Scientist: The starting design is a 74-residue minibinder against a DeoR family transcriptional regulator from Salmonella.

Target sequence: MADYLTTTSIIHRATTRLLQHVDNLVARAARIDLFLYKSGRLSRLSGRQVTLLNITLAEPGKKYSTAGVAEALGVSDNTARNDLRTLARENLLTEISENDLKTVFKVSWDLN

Starting binder: MSEDKEIRIAVRIARLYKKYVRKFLSKLDELSDSFRENKGMSASDYYAKARAIAKELVKEFREELVEIIEEELA

Predicted starting complex, target first:
Amino acid sequence: MADYLTTTSIIHRATTRLLQHVDNLVARAARIDLFLYKSGRLSRLSGRQVTLLNITLAEPGKKYSTAGVAEALGVSDNTARNDLRTLARENLLTEISENDLKTVFKVSWDLN
Amino acid sequence: MSEDKEIRIAVRIARLYKKYVRKFLSKLDELSDSFRENKGMSASDYYAKARAIAKELVKEFREELVEIIEEELA
């Protein structure tokens, strides 16, 4: 009996967390598309690159490595690197060299 | 519920959550490519389709989560 109440809470909390997460991605996607369209960038970016930008805008200032992006998107390191550098070239991400061997990227702006 | 069982459930939930976030991102990629290539798709149409995908994936996530919980408490 107590297990059913605890179980219902676990299911509800995890399901709610996922729903909020994907709802935030969806809501932001429309704002990103409009921003990219108005700034003339939309035609130069792939859907994957726009999705990557969406992820980074969810947590401004968070640093992303090539390996981390490759894992998150399910793509090769080379693809992730190219996507990150494309977004940096468009001035949508900031490339940071933390040392001779480590480069990370972050977004330093928001859609507010 | 035992401590080992609680840890096992937490690990399985975290893995399931990551799986479904990745599935959603993949479908969002496909939708974004279609939106870019389809001159007839409005922003409203894009938003509605993305919402529908999100709802379907959350429903699937819940169903698998229920299965995990039932297996661990069996």

How does it sit?

Colleague: Two binder helices lie against a largely helical surface. The first sets Tyr17, Val21, Phe24 and Leu25 against target residues including Leu18, His21, Val22 and Ile55. The second follows the target's nonpolar side chains from Ala29 back to Ile11. All structures and binding changes here are computed, and none is confirmed by measurement.

Scientist: The first trial is S32T+V66I. Binder Ser32 grazes target Gly47, and binder Val66 rests on target Ile11. Assess whether the pair damages binding.

Colleague: It doesn't; predicted binding improves, making this the incumbent, the design to beat. Thr32 packs against target Gly47 and Val50, while Ile66 stays on Ile11. Each gains a carbon that may tighten the fit, but neither can be credited alone.

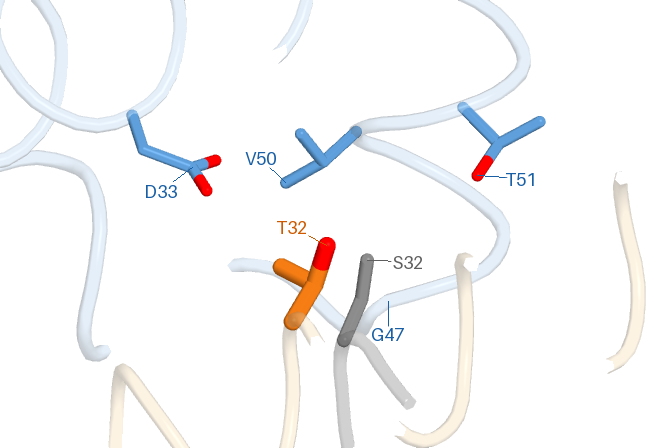
S32T near target Gly47 and Val50, with the old side chain gray, the new one orange and target residues blue. Throughout, dashed lines are the polar contacts of just the one model drawn; the text goes by what most predictions agree on, which may be fewer bonds.

Scientist: Binder Ala50, in the second helix, sits against target Val26. Should A50E go into the affinity-maturation round?

Colleague: No; it seems to undermine predicted binding severely. The variant has no reliable pose. A long, charged side chain probably finds neither room nor a partner against that valine.

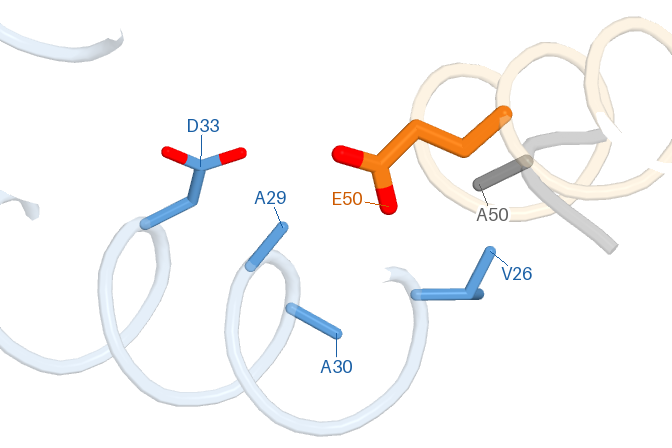
A50E with target Val26, Ala29, Ala30 and Asp33.

Scientist: Binder Val21 touches target His21, and binder Phe24 covers target Val22, Leu25 and Val26. Evaluate V21L+F24Y: better binder, worse binder, or equivalent?

Colleague: A much worse binder, by prediction, with no trustworthy placement. Leucine might crowd the histidine, or tyrosine might push a hydroxyl into a nonpolar patch. Either or both could be responsible.

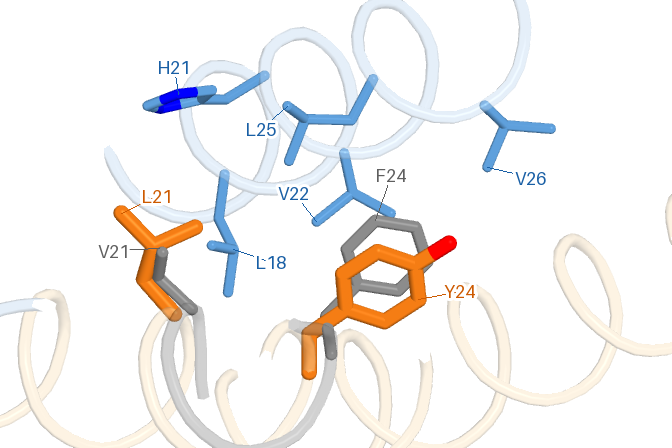
V21L+F24Y with target His21, Val22, Leu25 and Val26.

Scientist: In L25V+A50S, the binder's Leu25 starts against target Thr51 and Ile55, and its Ala50 against target Val26. Does this version bind better than the incumbent?

Colleague: No, predicted binding declines sharply. Val25 keeps Thr51 but no longer reaches Ile55, Ser50 still meets Val26, and binder Arg22 loses a salt bridge to target Glu71. Shorter reach and a hydroxyl against a nonpolar surface are both plausible costs, which this trial cannot separate.

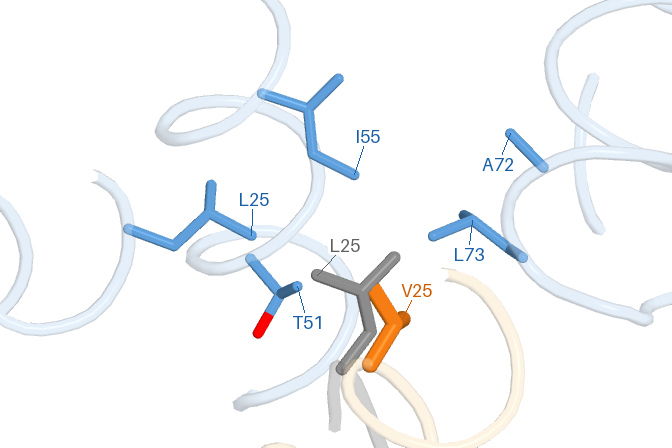
L25V with target Leu25, Thr51 and Ile55.

Scientist: Binder Arg51 pairs with target Asp23 in the starting design, but in the incumbent it only brushes target Val26. True or false: R51I makes the binder weaker.

Colleague: True, it is predicted to become far weaker, and no pose is convincing. So faint a contact doesn't explain that. The arginine's charge, or its support of its own helix, may matter.

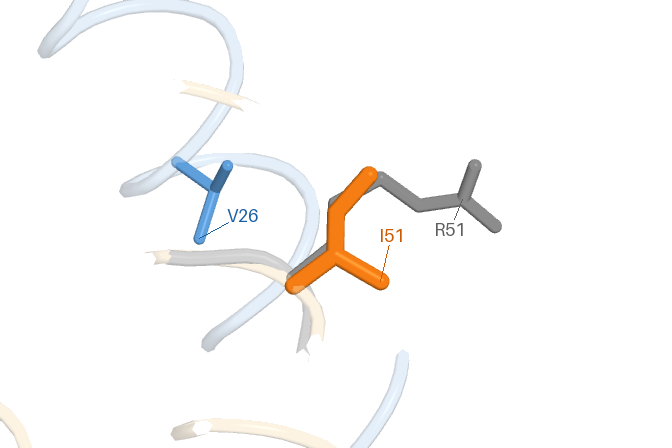
R51I near target Val26, with the variant overlaid on the earlier design's pose.

Scientist: Binder Tyr46 lies against target Ala29 and Asp33, hydrogen-bonding to the aspartate. Is Y46F neutral as far as binding goes?

Colleague: No, it's predicted to be strongly beneficial, and it becomes the incumbent. Phe46 gives up the hydrogen bond and contacts target Ala29, Ala30 and Asp33. Binder Thr32 now bonds to that aspartate, while binder Leu73 leaves target Thr7. The ring may settle better on the alanines in this design, though the contacts hardly explain so large a gain.

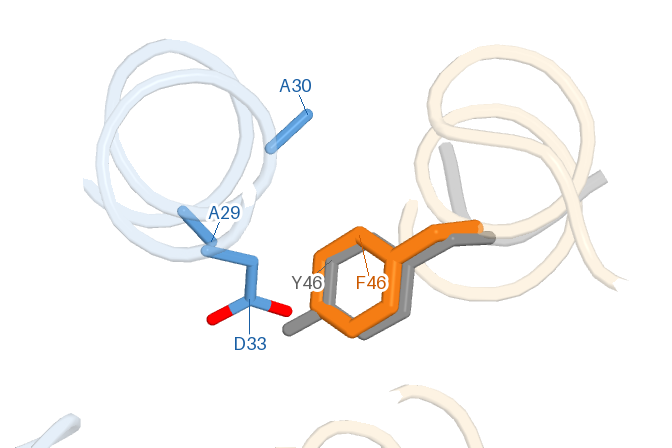
Y46F with target Ala29, Ala30 and Asp33.

Scientist: Binder Asp29 lies against target Gly47 and Arg48 and hydrogen-bonds to Thr51. Assess whether D29A damages binding.

Colleague: It doesn't; computed binding improves, so this is the new incumbent. The alanine keeps the Gly47 and Arg48 contacts without the hydrogen bond, and binder Leu28 gains target Ala29. The binder's Arg22 salt bridge to target Glu71 and its Thr32 contacts with target Asp33 disappear. Perhaps stripping water from the carboxylate costs more than its hydrogen bond repays.

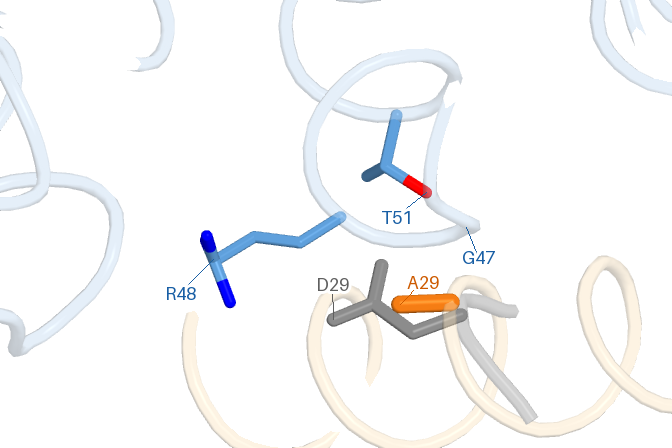
D29A with target Gly47, Arg48 and Thr51.

Scientist: Binder Met1, in the terminal loop, makes a backbone hydrogen bond to target Asp3. Should M1F go into the maturation round?

Colleague: Optional; predicted binding seems unaffected, and the incumbent stays. Phe1 trades that bond for packing against target Ile10. A contact from a presumably mobile chain end may be worth little.

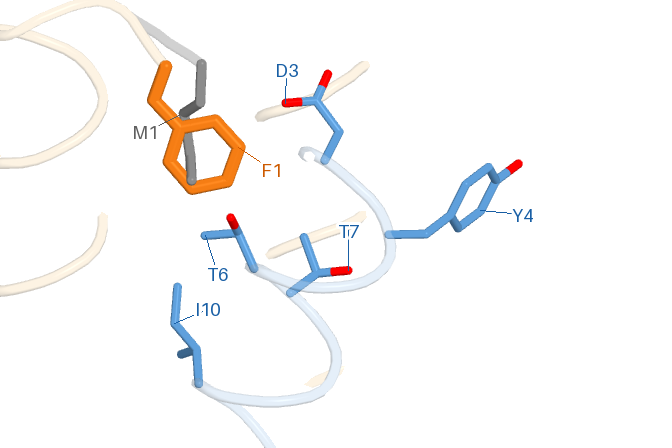
M1F with target Asp3, Thr7 and Ile10.

Scientist: Binder Phe35 rests on target Asp33 and Leu42, and binder Leu65 on target Ile11. Evaluate F35N+L65W: better, worse, or equivalent?

Colleague: Much worse, in the prediction. Asn35 only skims target Asp33. Trp65 spreads over target Ile10, Ile11 and Ala14, but binder Ile66 and Ile69 both lose Ile11, and binder Leu28 loses target Ala29. The bulky ring may prop the helix away, though losing Phe35 could also contribute.

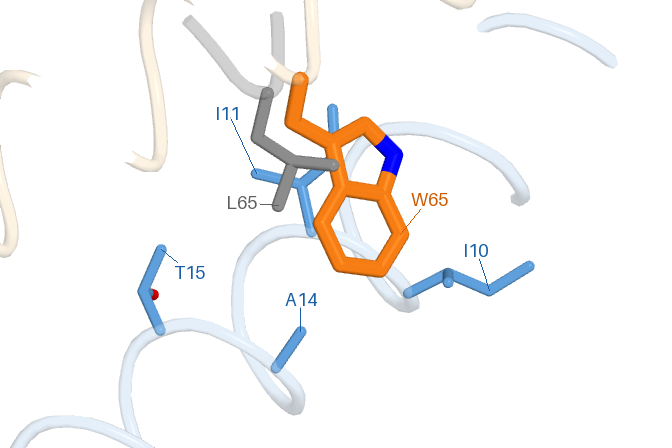
L65W with target Ile10, Ile11, Ala14 and Thr15.

Scientist: Take L65F alone, again replacing the binder leucine on target Ile11. Is binding improved over the incumbent?

Colleague: No, modelled binding declines. Phe65 also reaches target Ile10, Ile11 and Ala14, and binder Ile69 again loses Ile11. Both aromatics seem to gain contacts at their neighbours' expense, suggesting that leucine's size suits this spot.

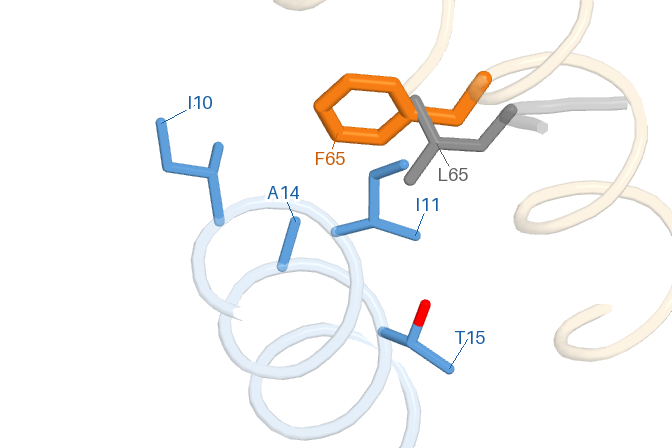
L65F with target Ile10, Ile11, Ala14 and Thr15.

Scientist: Binder Arg22 hydrogen-bonds to the backbone of target Glu71. True or false: R22E weakens binding.

Colleague: True, it is predicted to weaken. Glu22 touches target Ala72 but brings its negative charge close to Glu71, so repulsion is a likely cause. Binder Leu28, Ala29 and Phe35 each lose a contact as well.

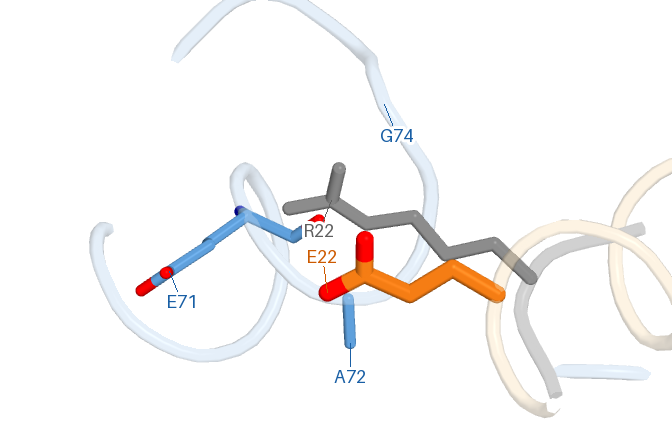
R22E with target Glu71, Ala72 and Gly74.

Scientist: Binder Glu6 has no consistent target contact, and binder Phe46 lies on target Ala29 and Ala30. Is E6W+F46Y neutral?

Colleague: Yes, neutral by prediction, so the incumbent stands. Trp6 meets target Thr7 and Ile10. Tyr46 keeps both alanines and hydrogen-bonds to target Asp33, as does binder Thr32, and binder Arg22 regains its salt bridge. The binder's Leu25 loses the target's Leu25. Tryptophan may offset a cost of tyrosine, or phenylalanine's advantage may have faded since D29A.

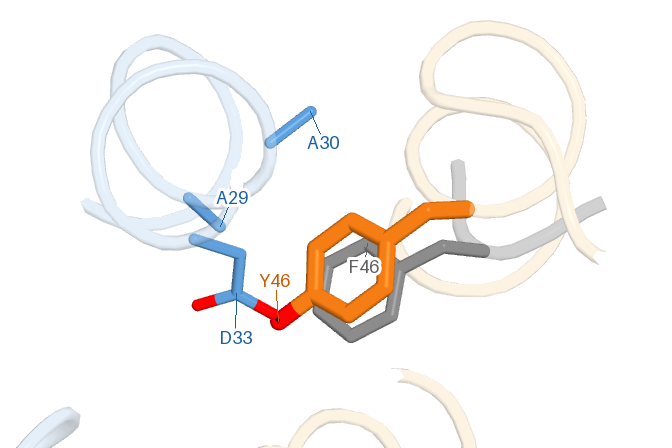
F46Y with target Ala29, Ala30 and Asp33.

Scientist: Binder Ala43, in the second helix, makes no lasting target contact. Assess whether A43L damages binding.

Colleague: It doesn't; predicted binding is stable, and the incumbent remains. Leu43 reaches target Ala30 and Leu34, with new contacts from binder Arg22, Arg36 and Phe46 too. The contacts don't explain why no gain follows.

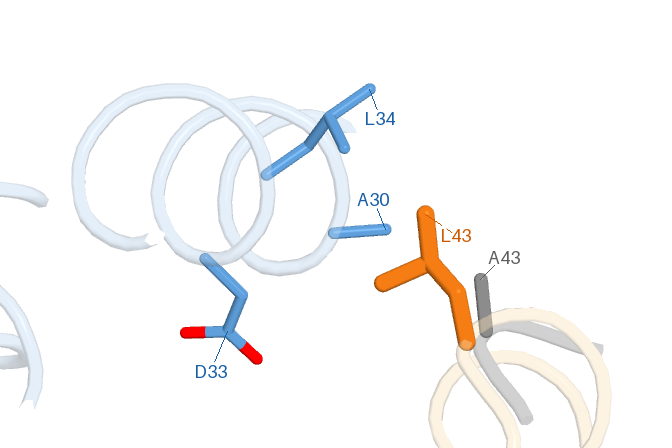
A43L with target Ala30, Asp33 and Leu34.

Scientist: Binder Tyr47 leans on target Val26. Should Y47F go into the maturation round?

Colleague: Optional; computed binding seems unchanged, and it isn't carried forward. Phe47 holds the same contact, and binder Leu25 picks up target Leu73. The ring apparently does the work without needing a hydroxyl.

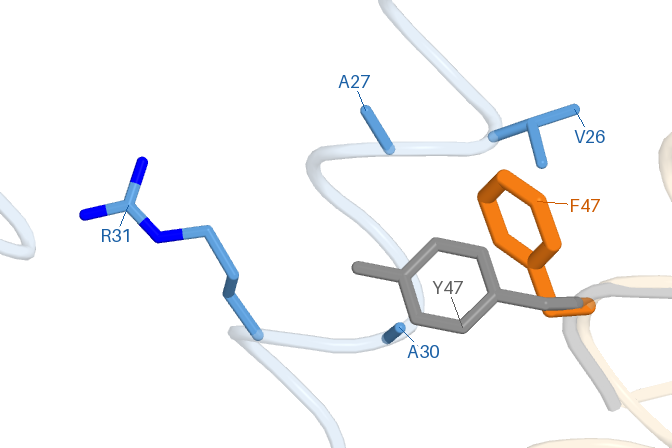
Y47F with target Val26, Ala27, Ala30 and Arg31.

Scientist: Binder Ala54 sits against target Val22. Evaluate A54G: better, worse, or equivalent?

Colleague: Equivalent, as modelled, so alanine stays. Gly54 scarcely reaches the valine, and binder Lys18 loses its salt bridge to target Glu71. Neither contact seems essential, even though glycine generally makes a helix less stable.

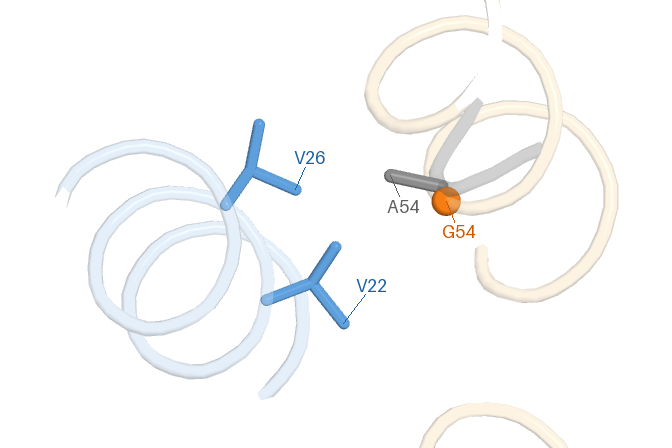
A54G with target Val22 and Val26.

Scientist: F35H replaces the binder phenylalanine that rests on target Asp33 and Leu42. Does it improve on the incumbent?

Colleague: No, predicted binding is on a par, and the incumbent holds. His35 loses Leu42 and only grazes Asp33, much as asparagine does. That hints that Trp65 is the larger problem in F35N+L65W, although asparagine is never tried alone.

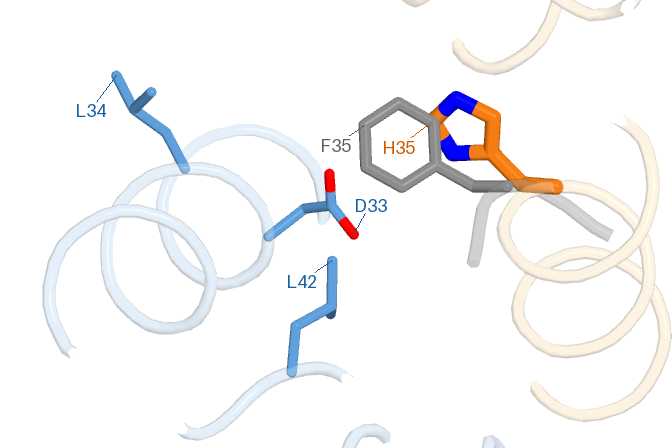
F35H with target Asp33, Leu34 and Leu42.

Scientist: Which design comes out best overall?

Colleague: The one carrying D29A+S32T+Y46F+V66I. It is predicted to bind far better than the start, with a confidently modelled interface.

Final binder: MSEDKEIRIAVRIARLYKKYVRKFLSKLAELTDSFRENKGMSASDFYAKARAIAKELVKEFREELIEIIEEELA

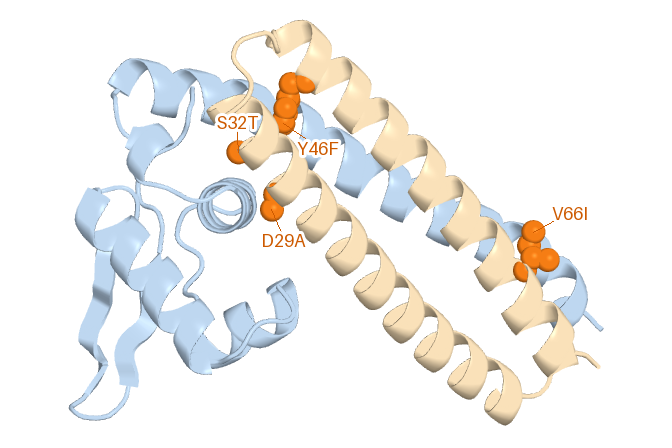
The final complex, with the target pale blue, the binder pale orange and the side chains that differ from the start as orange spheres.

Scientist: What does this target want from a binder?

Colleague: The predictions favor close nonpolar packing with carefully sized side chains. On the binder's first helix, that means Val21 against target His21, Phe24 over target Val22, Leu25 and Val26, and a leucine at 25 reaching target Ile55, though these are only changed in pairs. Alanine is preferred to aspartate at binder position 29, and Thr32 helps as a pair with Ile66. Arginine suits position 22, near target Glu71, and Arg51 is worth keeping despite its slight contact.

On the second helix, they favor a ring at 46, with phenylalanine the better-supported choice, and small, nonpolar Ala50 against target Val26. Binder Val58 and Phe61 cover target Leu18, while Leu65, Ile66 and Ile69 share target Ile11. Binder positions 1, 35, 43, 47 and 54 tolerate the single mutations tried.

The predictions count against glutamate at binder position 22 or 50, isoleucine at 51 and aromatic bulk at 65. Added contacts alone are no guide, since those from Phe1 and Leu43 bring no predicted gain, while both Y46F and D29A give up a hydrogen bond and come out ahead.